# Tuning a minibinder against an arthropod DUF7153 protein

The target was a DUF7153 domain-containing protein from an arthropod, possibly just one domain of it: MCNGAGYEEVASIIKPSLDDPIPNRTGYIISAFRVFPGEDREKLEKNWLTWTGARQVYASLPRHLGLRRLTFHKKLFPDGGITYVLMCECSALVQHVTEALVFVDHLRARCCGYTALYRPVDVF

The starting design was a 91-residue minibinder: SARERAERSLAELRRFFGDDARVVEIELRPLETGRRVRLPAVEITFPEGRVFYLVDEESLREADPELARGRYVVPGERSAFVLVPLADRVQ

Folding the sequences together gives this model.
Amino acid sequence: MCNGAGYEEVASIIKPSLDDPIPNRTGYIISAFRVFPGEDREKLEKNWLTWTGARQVYASLPRHLGLRRLTFHKKLFPDGGITYVLMCECSALVQHVTEALVFVDHLRARCCGYTALYRPVDVF
Amino acid sequence: SARERAERSLAELRRFFGDDARVVEIELRPLETGRRVRLPAVEITFPEGRVFYLVDEESLREADPELARGRYVVPGERSAFVLVPLADRVQ
Repeated sequence: MCNGAGYEEVASIIKPSLDDPIPNRTGYIISAFRVFPGEDREKLEKNWLTWTGARQVYASLPRHLGLRRLTFHKKLFPDGGITYVLMCECSALVQHVTEALVFVDHLRARCCGYTALYRPVDVF
Repeated sequence: SARERAERSLAELRRFFGDDARVVEIELRPLETGRRVRLPAVEITFPEGRVFYLVDEESLREADPELARGRYVVPGERSAFVLVPLADRVQ
């Protein structure tokens, strides 16, 4: 099971098929959160929309950025810690980077994970 | 230097991604010019088998001023992407 690099999908709000073509101007807002052993994992996973910022993305991300995929994953590491990843795929992100950065700054003010905005390079 | 910036990014990212993050050299080819540019990147294995390459924007600009604006060809990986963490820059 190494194709997913050991990640397990925990939840999603929007999940088109992975086989669908990726739009040309797609970019990503990606957040990572590290949780150590002893944290209340069940409560965190139940309430993921609130503490990850996913609810804010779904409700408030400007529509023209084209949010098309919002998925939440986890990976258990050998030391017992867990890394959670929120992936937000936006079909027009590259065309509206300034607006995306403003939104990311709002997420960073509310969430204590690592959040960054990524633009892809197409492979031909 | 570009290598030092990549190593600093790696140190931060390893707290979240562990051994899934590592510094590698990659080759980019801007569509506009076709020139090959080699630079260090942090390779990260993400959910669903996606492989992402984090390239510092300053390093892209130093290597070729047009790289910061263009699209690129990354040899070898069908689902690989080069990501520039624009939010890592403080004005």

Nothing was tested at the bench, so all structures and effects on binding are computed predictions.

The binder's first helix laid Leu13, Phe16 and Phe17 against a patch formed by target Ala32, Val85 and Tyr114. Its strands presented Phe46 and Phe52 to target Met87, while its fourth strand and nearby loops followed the target's C-terminal stretch, from Leu117 to Phe124. Salt bridges, including one from binder Asp20 to target Lys75, accompanied this largely hydrophobic surface. Each design below was made from the best one so far, called the template.

1. L60E put an acid on the binder's second helix, where the leucine had no stable contact with the target. The design ranked about the same, and the template stayed. Glu60 formed a salt bridge with target Arg119, but exposed charge pairs often gain little over their interactions with water, which may have been the case here.

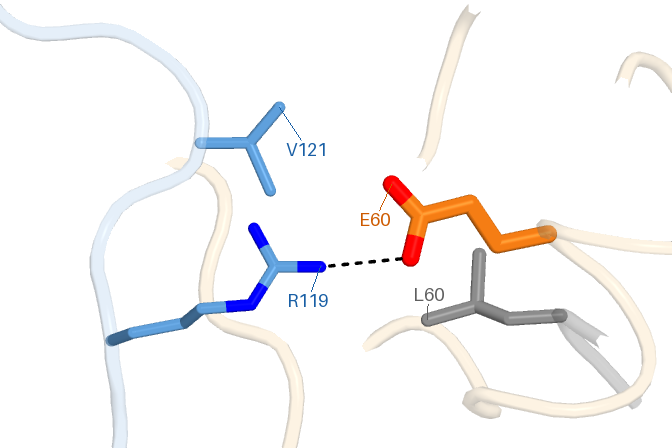
L60E beside target Arg119 and Val121, with the old side chain in gray, the new one in orange and target residues in blue. Dashes in these pictures mark polar contacts in a single prediction; a bond that most other predictions lack is treated as absent in the text.

2. F46M replaced a second-strand ring that rested on target Met87 with a flexible chain. The modelled interaction was essentially unchanged, and the mutation was not kept. Met46 leaned on target Val85 instead, apparently trading one hydrophobic contact for a comparable one.

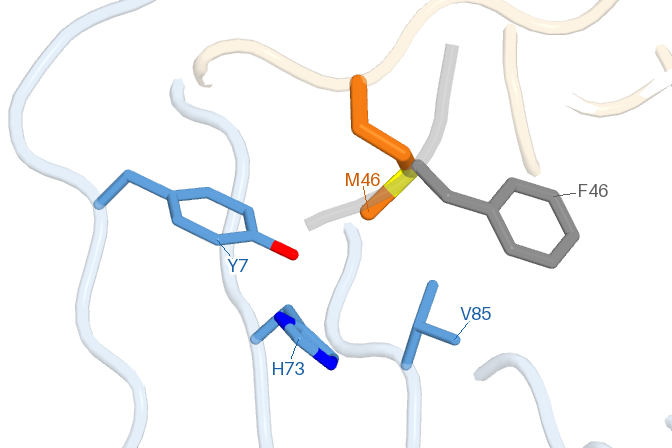
F46M near target Tyr7, His73 and Val85, with the old binder laid onto the new pose.

3. F52Y added a hydroxyl to a third-strand ring that touched target Tyr28 and Met87. The ranking hardly moved, so Phe52 stayed. The tyrosine held on to Met87 but not Tyr28, suggesting that the site tolerated a polar tip without rewarding it.

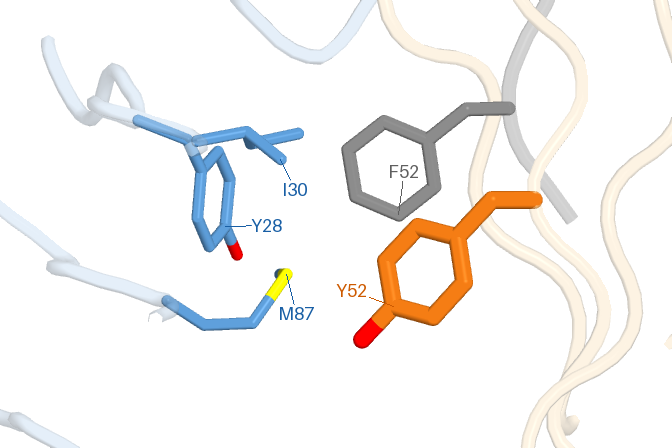
F52Y with target Tyr28, Ile30 and Met87.

4. F16Y was combined with F52Y. On the first helix, Phe16 lay against target Ala32 and Tyr114 and had a backbone hydrogen bond to Thr83, while binder Phe52 touched target Tyr28 and Met87. The pair ranked level with the template and was set aside. Tyr16 kept its contacts and added target Phe33 and Gly113, whereas Tyr52 again lost target Tyr28. Since F52Y alone was neutral, F16Y probably mattered little too.

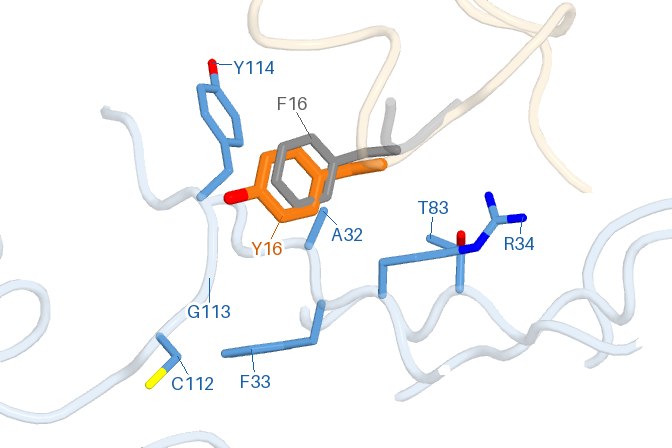
F16Y among target Ala32, Phe33, Thr83, Gly113 and Tyr114.

5. P85L changed a proline in the loop after the fourth strand, where it only grazed target Leu117. The modelled interaction got stronger, and this design became the template. Leu85 settled against target Tyr118. The larger hydrophobic side chain may have helped, as may freeing the backbone from proline's ring next to a target strand.

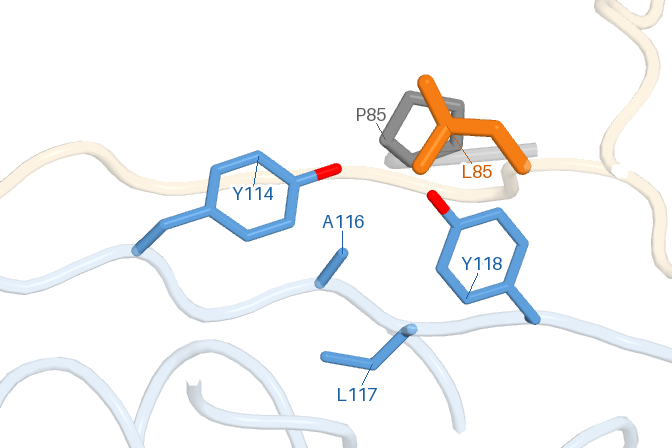
P85L beside target Tyr114, Ala116, Leu117 and Tyr118.

6. L86F enlarged the next loop residue, which touched target Val97, Leu117, Tyr118 and Arg119 and shared a backbone hydrogen bond with Leu117. It ranked worse and was dropped. Phe86 lost both the hydrogen bond and the contact with target Tyr118, perhaps because the ring pushed the two backbones out of alignment.

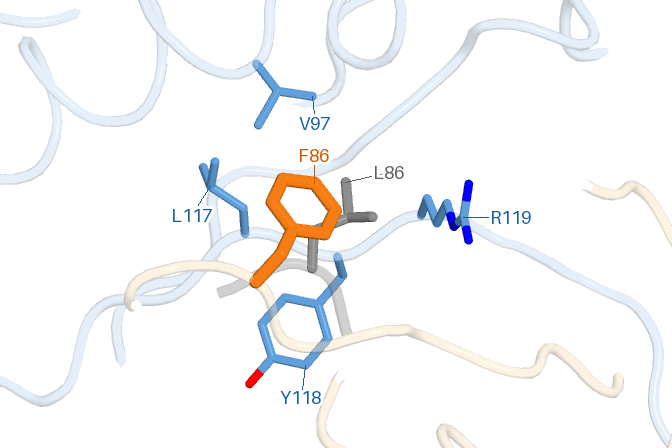
L86F with target Val97, Leu117, Tyr118 and Arg119.

7. Y72W and L83R came together. The binder's loop residue Tyr72 had only brushed target Arg119, and Leu83, on its fourth strand, had sat against target Tyr28, Tyr118 and Pro120. The design ranked better, and both mutations were carried forward. In a shifted pose, Trp72 covered target Arg119 and Val121, Arg83 met target Ile22, and binder Arg50 gained a hydrogen bond to target Tyr28. The broader ring and the new seating could both have contributed, and this design could not separate the two mutations.

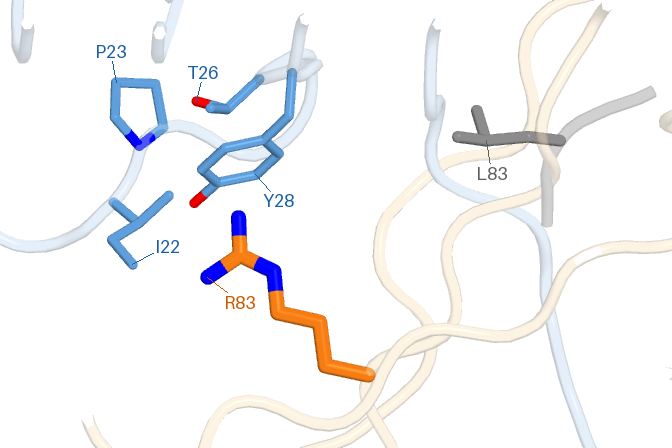
L83R near target Ile22, Pro23, Thr26 and Tyr28, with the old binder laid onto the new pose.

8. F46W enlarged the second-strand ring, which by now rested on target Ile30 and Tyr118. The modelled interaction weakened, and Phe46 was retained. Trp46 reached target Ile30, Val85 and Met87, but binder Pro47 came off target Val85 and binder Phe52 off target Tyr28. The indole seems to have found room at its neighbours' expense.

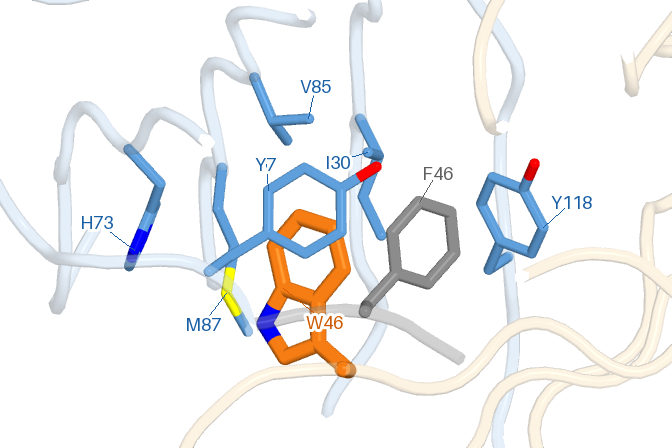
F46W among target Ile30, Val85, Met87 and Tyr118.

9. R89K swapped one positive residue for another in the binder's tail, where the arginine made only glancing contact with target Arg108. There was no real change in rank, and the template stood. Lys89 found no lasting partner, consistent with a position that contributed little in this pose.

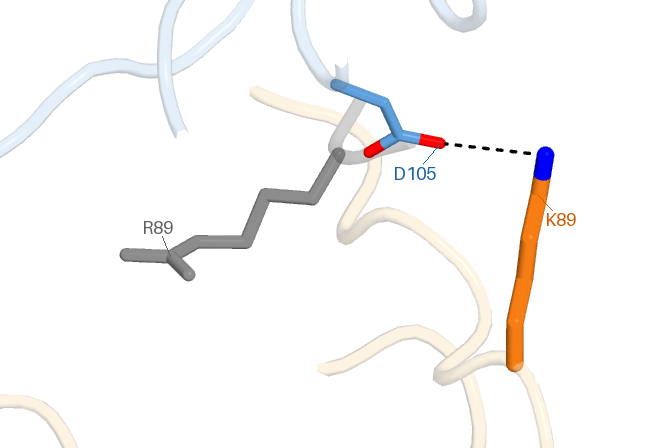
R89K near target Asp105, with the old binder laid onto the new pose.

10. E12K and R29L altered two charged positions. Glu12, on the first helix, lay against target Tyr114. Binder Arg29, in a loop, touched target Phe124 and held Asp122 through a salt bridge and a backbone hydrogen bond. The result ranked far worse and was discarded. Neither new side chain kept a steady contact, the pose moved, and the salt bridges from binder Glu48 and Arg50 to target Arg69 and Glu89 disappeared. Losing the arginine's polar links is a plausible cause, but either mutation could have been responsible.

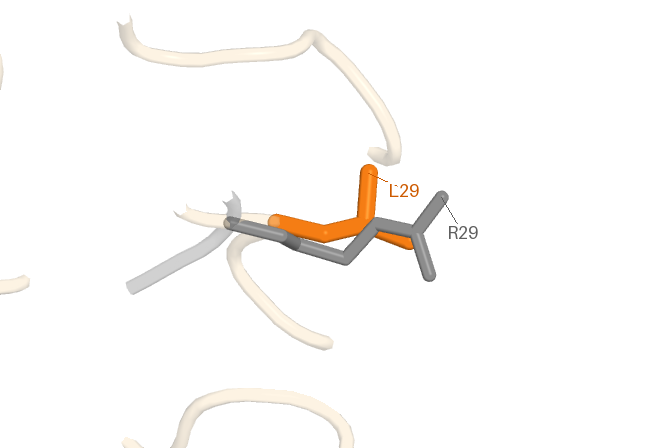
R29L with the old binder laid onto the new pose and no target residue close enough to be drawn.

11. D88E lengthened an acid in the binder's tail that touched target Leu101 and paired with Arg119. This strengthened the modelled interaction, and Glu88 joined the template. It kept the salt bridge and let go of Leu101, while binder Val84 gained contacts with target Leu117 and Tyr118. The extra methylene may have let the charges pair while the preceding loop settled closer.

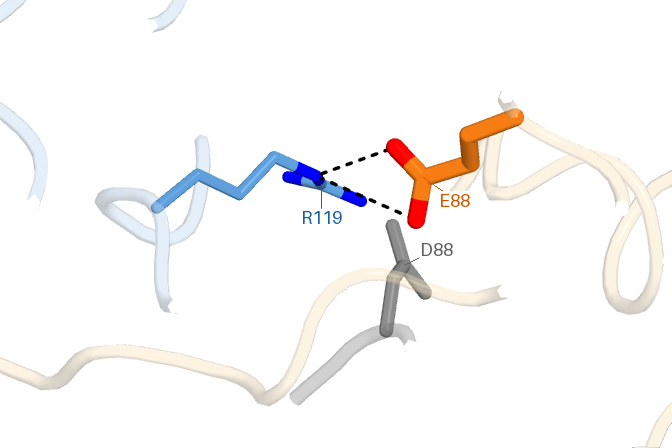
D88E and target Arg119, with the old binder laid onto the new pose.

12. F46W was made again on the updated template, in which Phe46 touched only target Ile30. It ranked far worse and was rejected. Trp46 once more spread onto target Val85 and Met87, and binder Val84 lost target Tyr118. As before, extra bulk here appeared to disturb packing elsewhere.

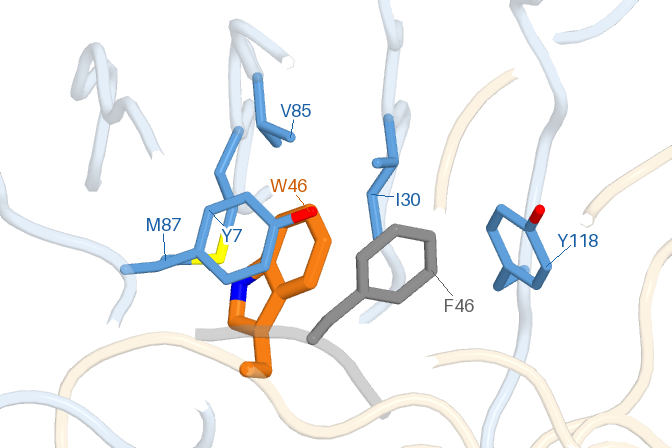
F46W with target Tyr7, Ile30, Val85, Met87 and Tyr118.

13. R83L restored the original leucine on the fourth strand, where the arginine now lay along target Ala116 and Tyr118. The modelled interaction became much weaker, so Arg83 stayed. Leu83 touched target Arg119 instead. This reversal showed that the arginine mattered in this template, perhaps for its long reach, since it formed no salt bridge with the target.

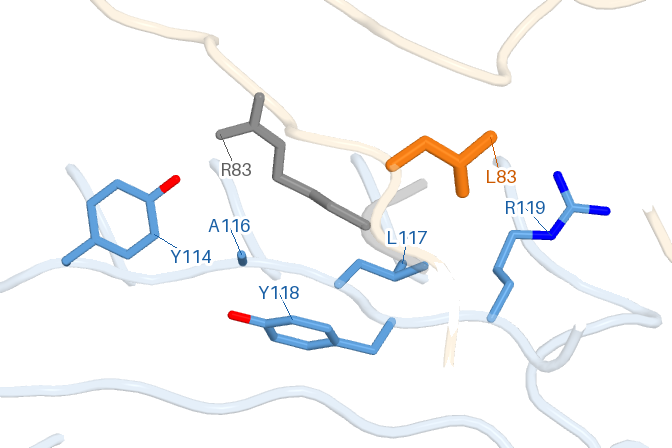
R83L beside target Ala116, Tyr118 and Arg119.

14. F46W was paired with F81R. Binder Phe46 touched target Ile30, and Phe81, on the fourth strand, nestled against target Tyr28, Arg119 and Pro120. The design fell far below the template, and neither mutation was kept. Trp46 contacted target Ile30 and Val85, while Arg81 had no stable partner. A positive charge near target Arg119 looks unfavorable, but F46W alone had already caused a large drop, so the cost of F81R remained unknown.

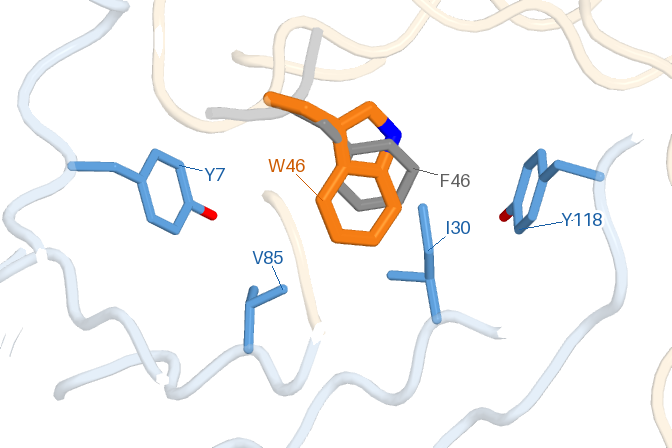
F46W with target Tyr7, Ile30, Val85 and Tyr118.

15. P75Y replaced a binder loop proline that rested on target Phe124. The design ranked worse, leaving the template unchanged. Tyr75 merely skimmed target Arg119, the pose shifted, and binder Val84 lost target Leu117. Proline's rigidity may have kept this loop shaped to the end of the target chain.

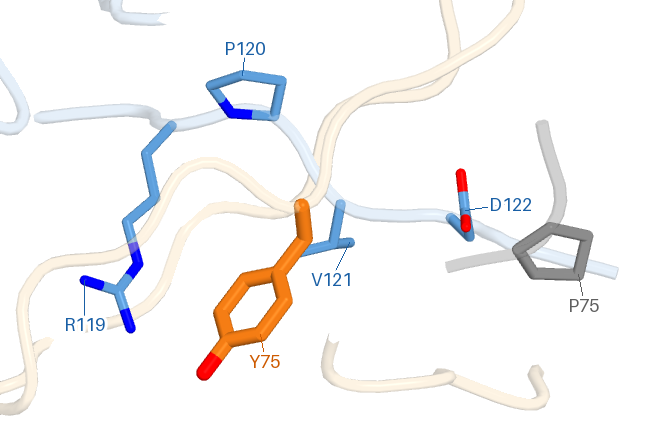
P75Y near target Arg119, Pro120, Val121 and Asp122, with the old binder laid onto the new pose.

16. D20Y put an aromatic ring in the loop after the first helix, in place of the aspartate paired with target Lys75. The modelled interaction weakened sharply, and the mutation was dropped. Tyr20 still lay against the lysine, but the salt bridge was gone and the binder shifted. That charge pair probably helped hold the pose.

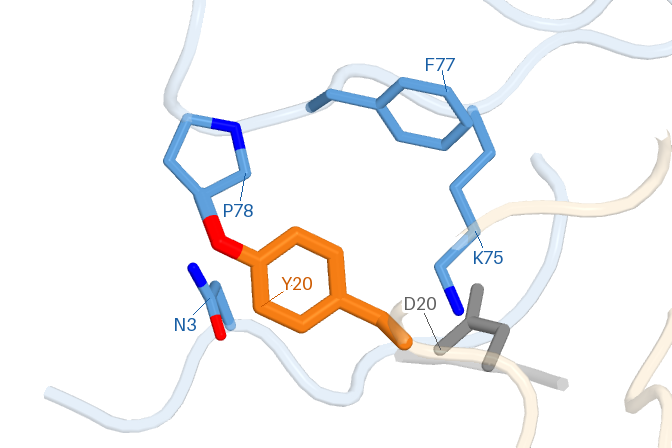
D20Y near target Lys75, Phe77 and Pro78, with the old binder laid onto the new pose.

17. R83V placed a short, branched residue where the fourth-strand arginine touched target Ala116 and Tyr118. It ranked far worse, and the arginine remained. Val83 contacted target Tyr118 and Arg119 but not Ala116, and binder Val84 lost target Leu117. Valine generally suits strands, so this result, like the leucine one, suggested a need for arginine's length or polar end.

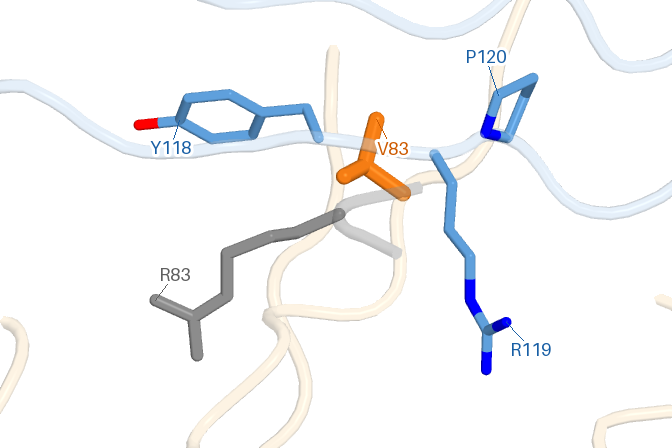
R83V beside target Tyr118, Arg119 and Pro120, with the old binder laid onto the new pose.

18. P47A and F52I trimmed residues on the second and third strands. Pro47 had fitted against target Tyr7, His73 and Met87, and binder Phe52 against target Tyr28, Ile30 and Tyr118. The modelled interaction got weaker, and both were left behind. Ala47 scarcely reached target Tyr7, and Ile52 only grazed target Ile30. As the pose shifted, binder Phe46 moved onto the proline's former partners and Glu48 lost its salt bridge to target Arg69. Either smaller side chain could have left the surface underfilled.

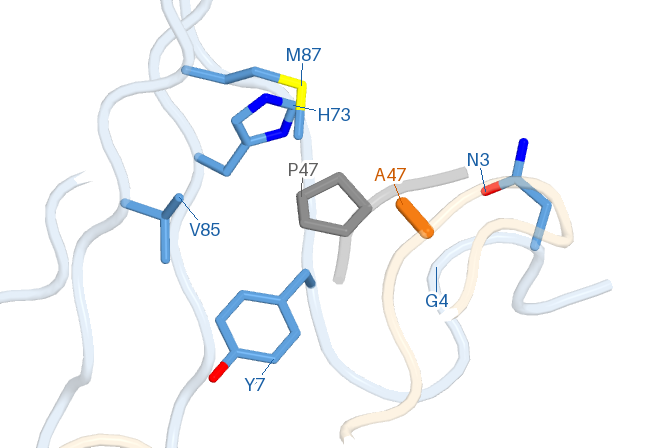
P47A among target Tyr7, His73, Val85 and Met87.

19. P47V changed only the second-strand proline that sat against target Tyr7, His73 and Met87. The design ranked far worse and was not adopted. Val47 retained just target Tyr7, and in the shifted pose binder Phe46, Glu48 and Phe52 lost target Ile30, Arg69 and Tyr28, respectively. Valine is close to proline in size, so the ring's shape and backbone constraint were probably what counted.

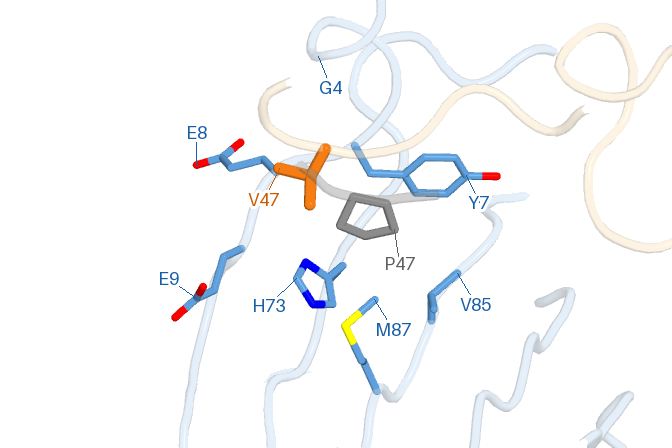
P47V among target Tyr7, His73, Val85 and Met87.

The best overall was design 11, carrying Y72W, L83R, P85L and D88E: SARERAERSLAELRRFFGDDARVVEIELRPLETGRRVRLPAVEITFPEGRVFYLVDEESLREADPELARGRWVVPGERSAFVRVLLAERVQ

It ranked far better than the starting design, and its interface was predicted with confidence.

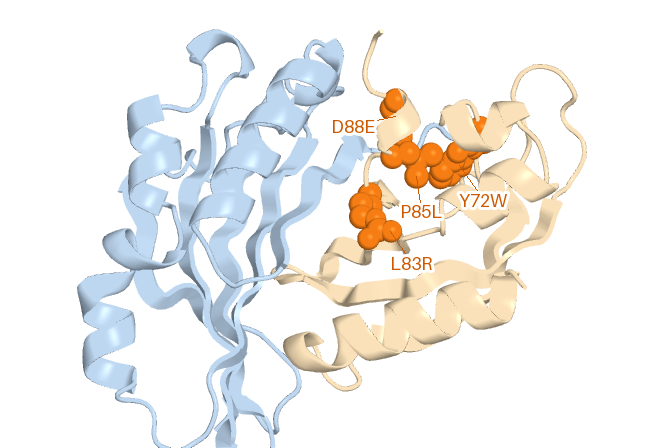
The final complex, with the target in pale blue, the binder in pale orange and the side chains that differ from the start as orange spheres.

The predictions favor a binder that follows the target's C-terminal stretch backbone to backbone. In the best design, binder Val74, Ala80, Val82 and Val84 hydrogen-bonded along target Leu117 to Phe124. Around them, the preferred side chains were a long arginine at 83, leucine over proline at 85, and a glutamate at 88 reaching target Arg119. Binder Trp72 and Phe81 supplied aromatic packing, although neither was tested alone.

Across the target's other strands, the predictions favor hydrophobic residues of the right size: an aromatic ring at binder position 16 for target Ala32 and Tyr114, another at 52 near target Tyr28 and Ile30, and phenylalanine at 46, where methionine was also tolerated in the starting design. They also favor prolines at binder positions 47 and 75, and an acid at 20 facing target Lys75.

The binder changes they argue against are tryptophan at 46, phenylalanine at 86, shorter hydrophobic residues at 83, valine at 47, tyrosine at 20 or 75, and the combination of E12K with R29L. On this target, a side chain's own new contacts seemed to matter less than whether the rest of the binder stayed seated.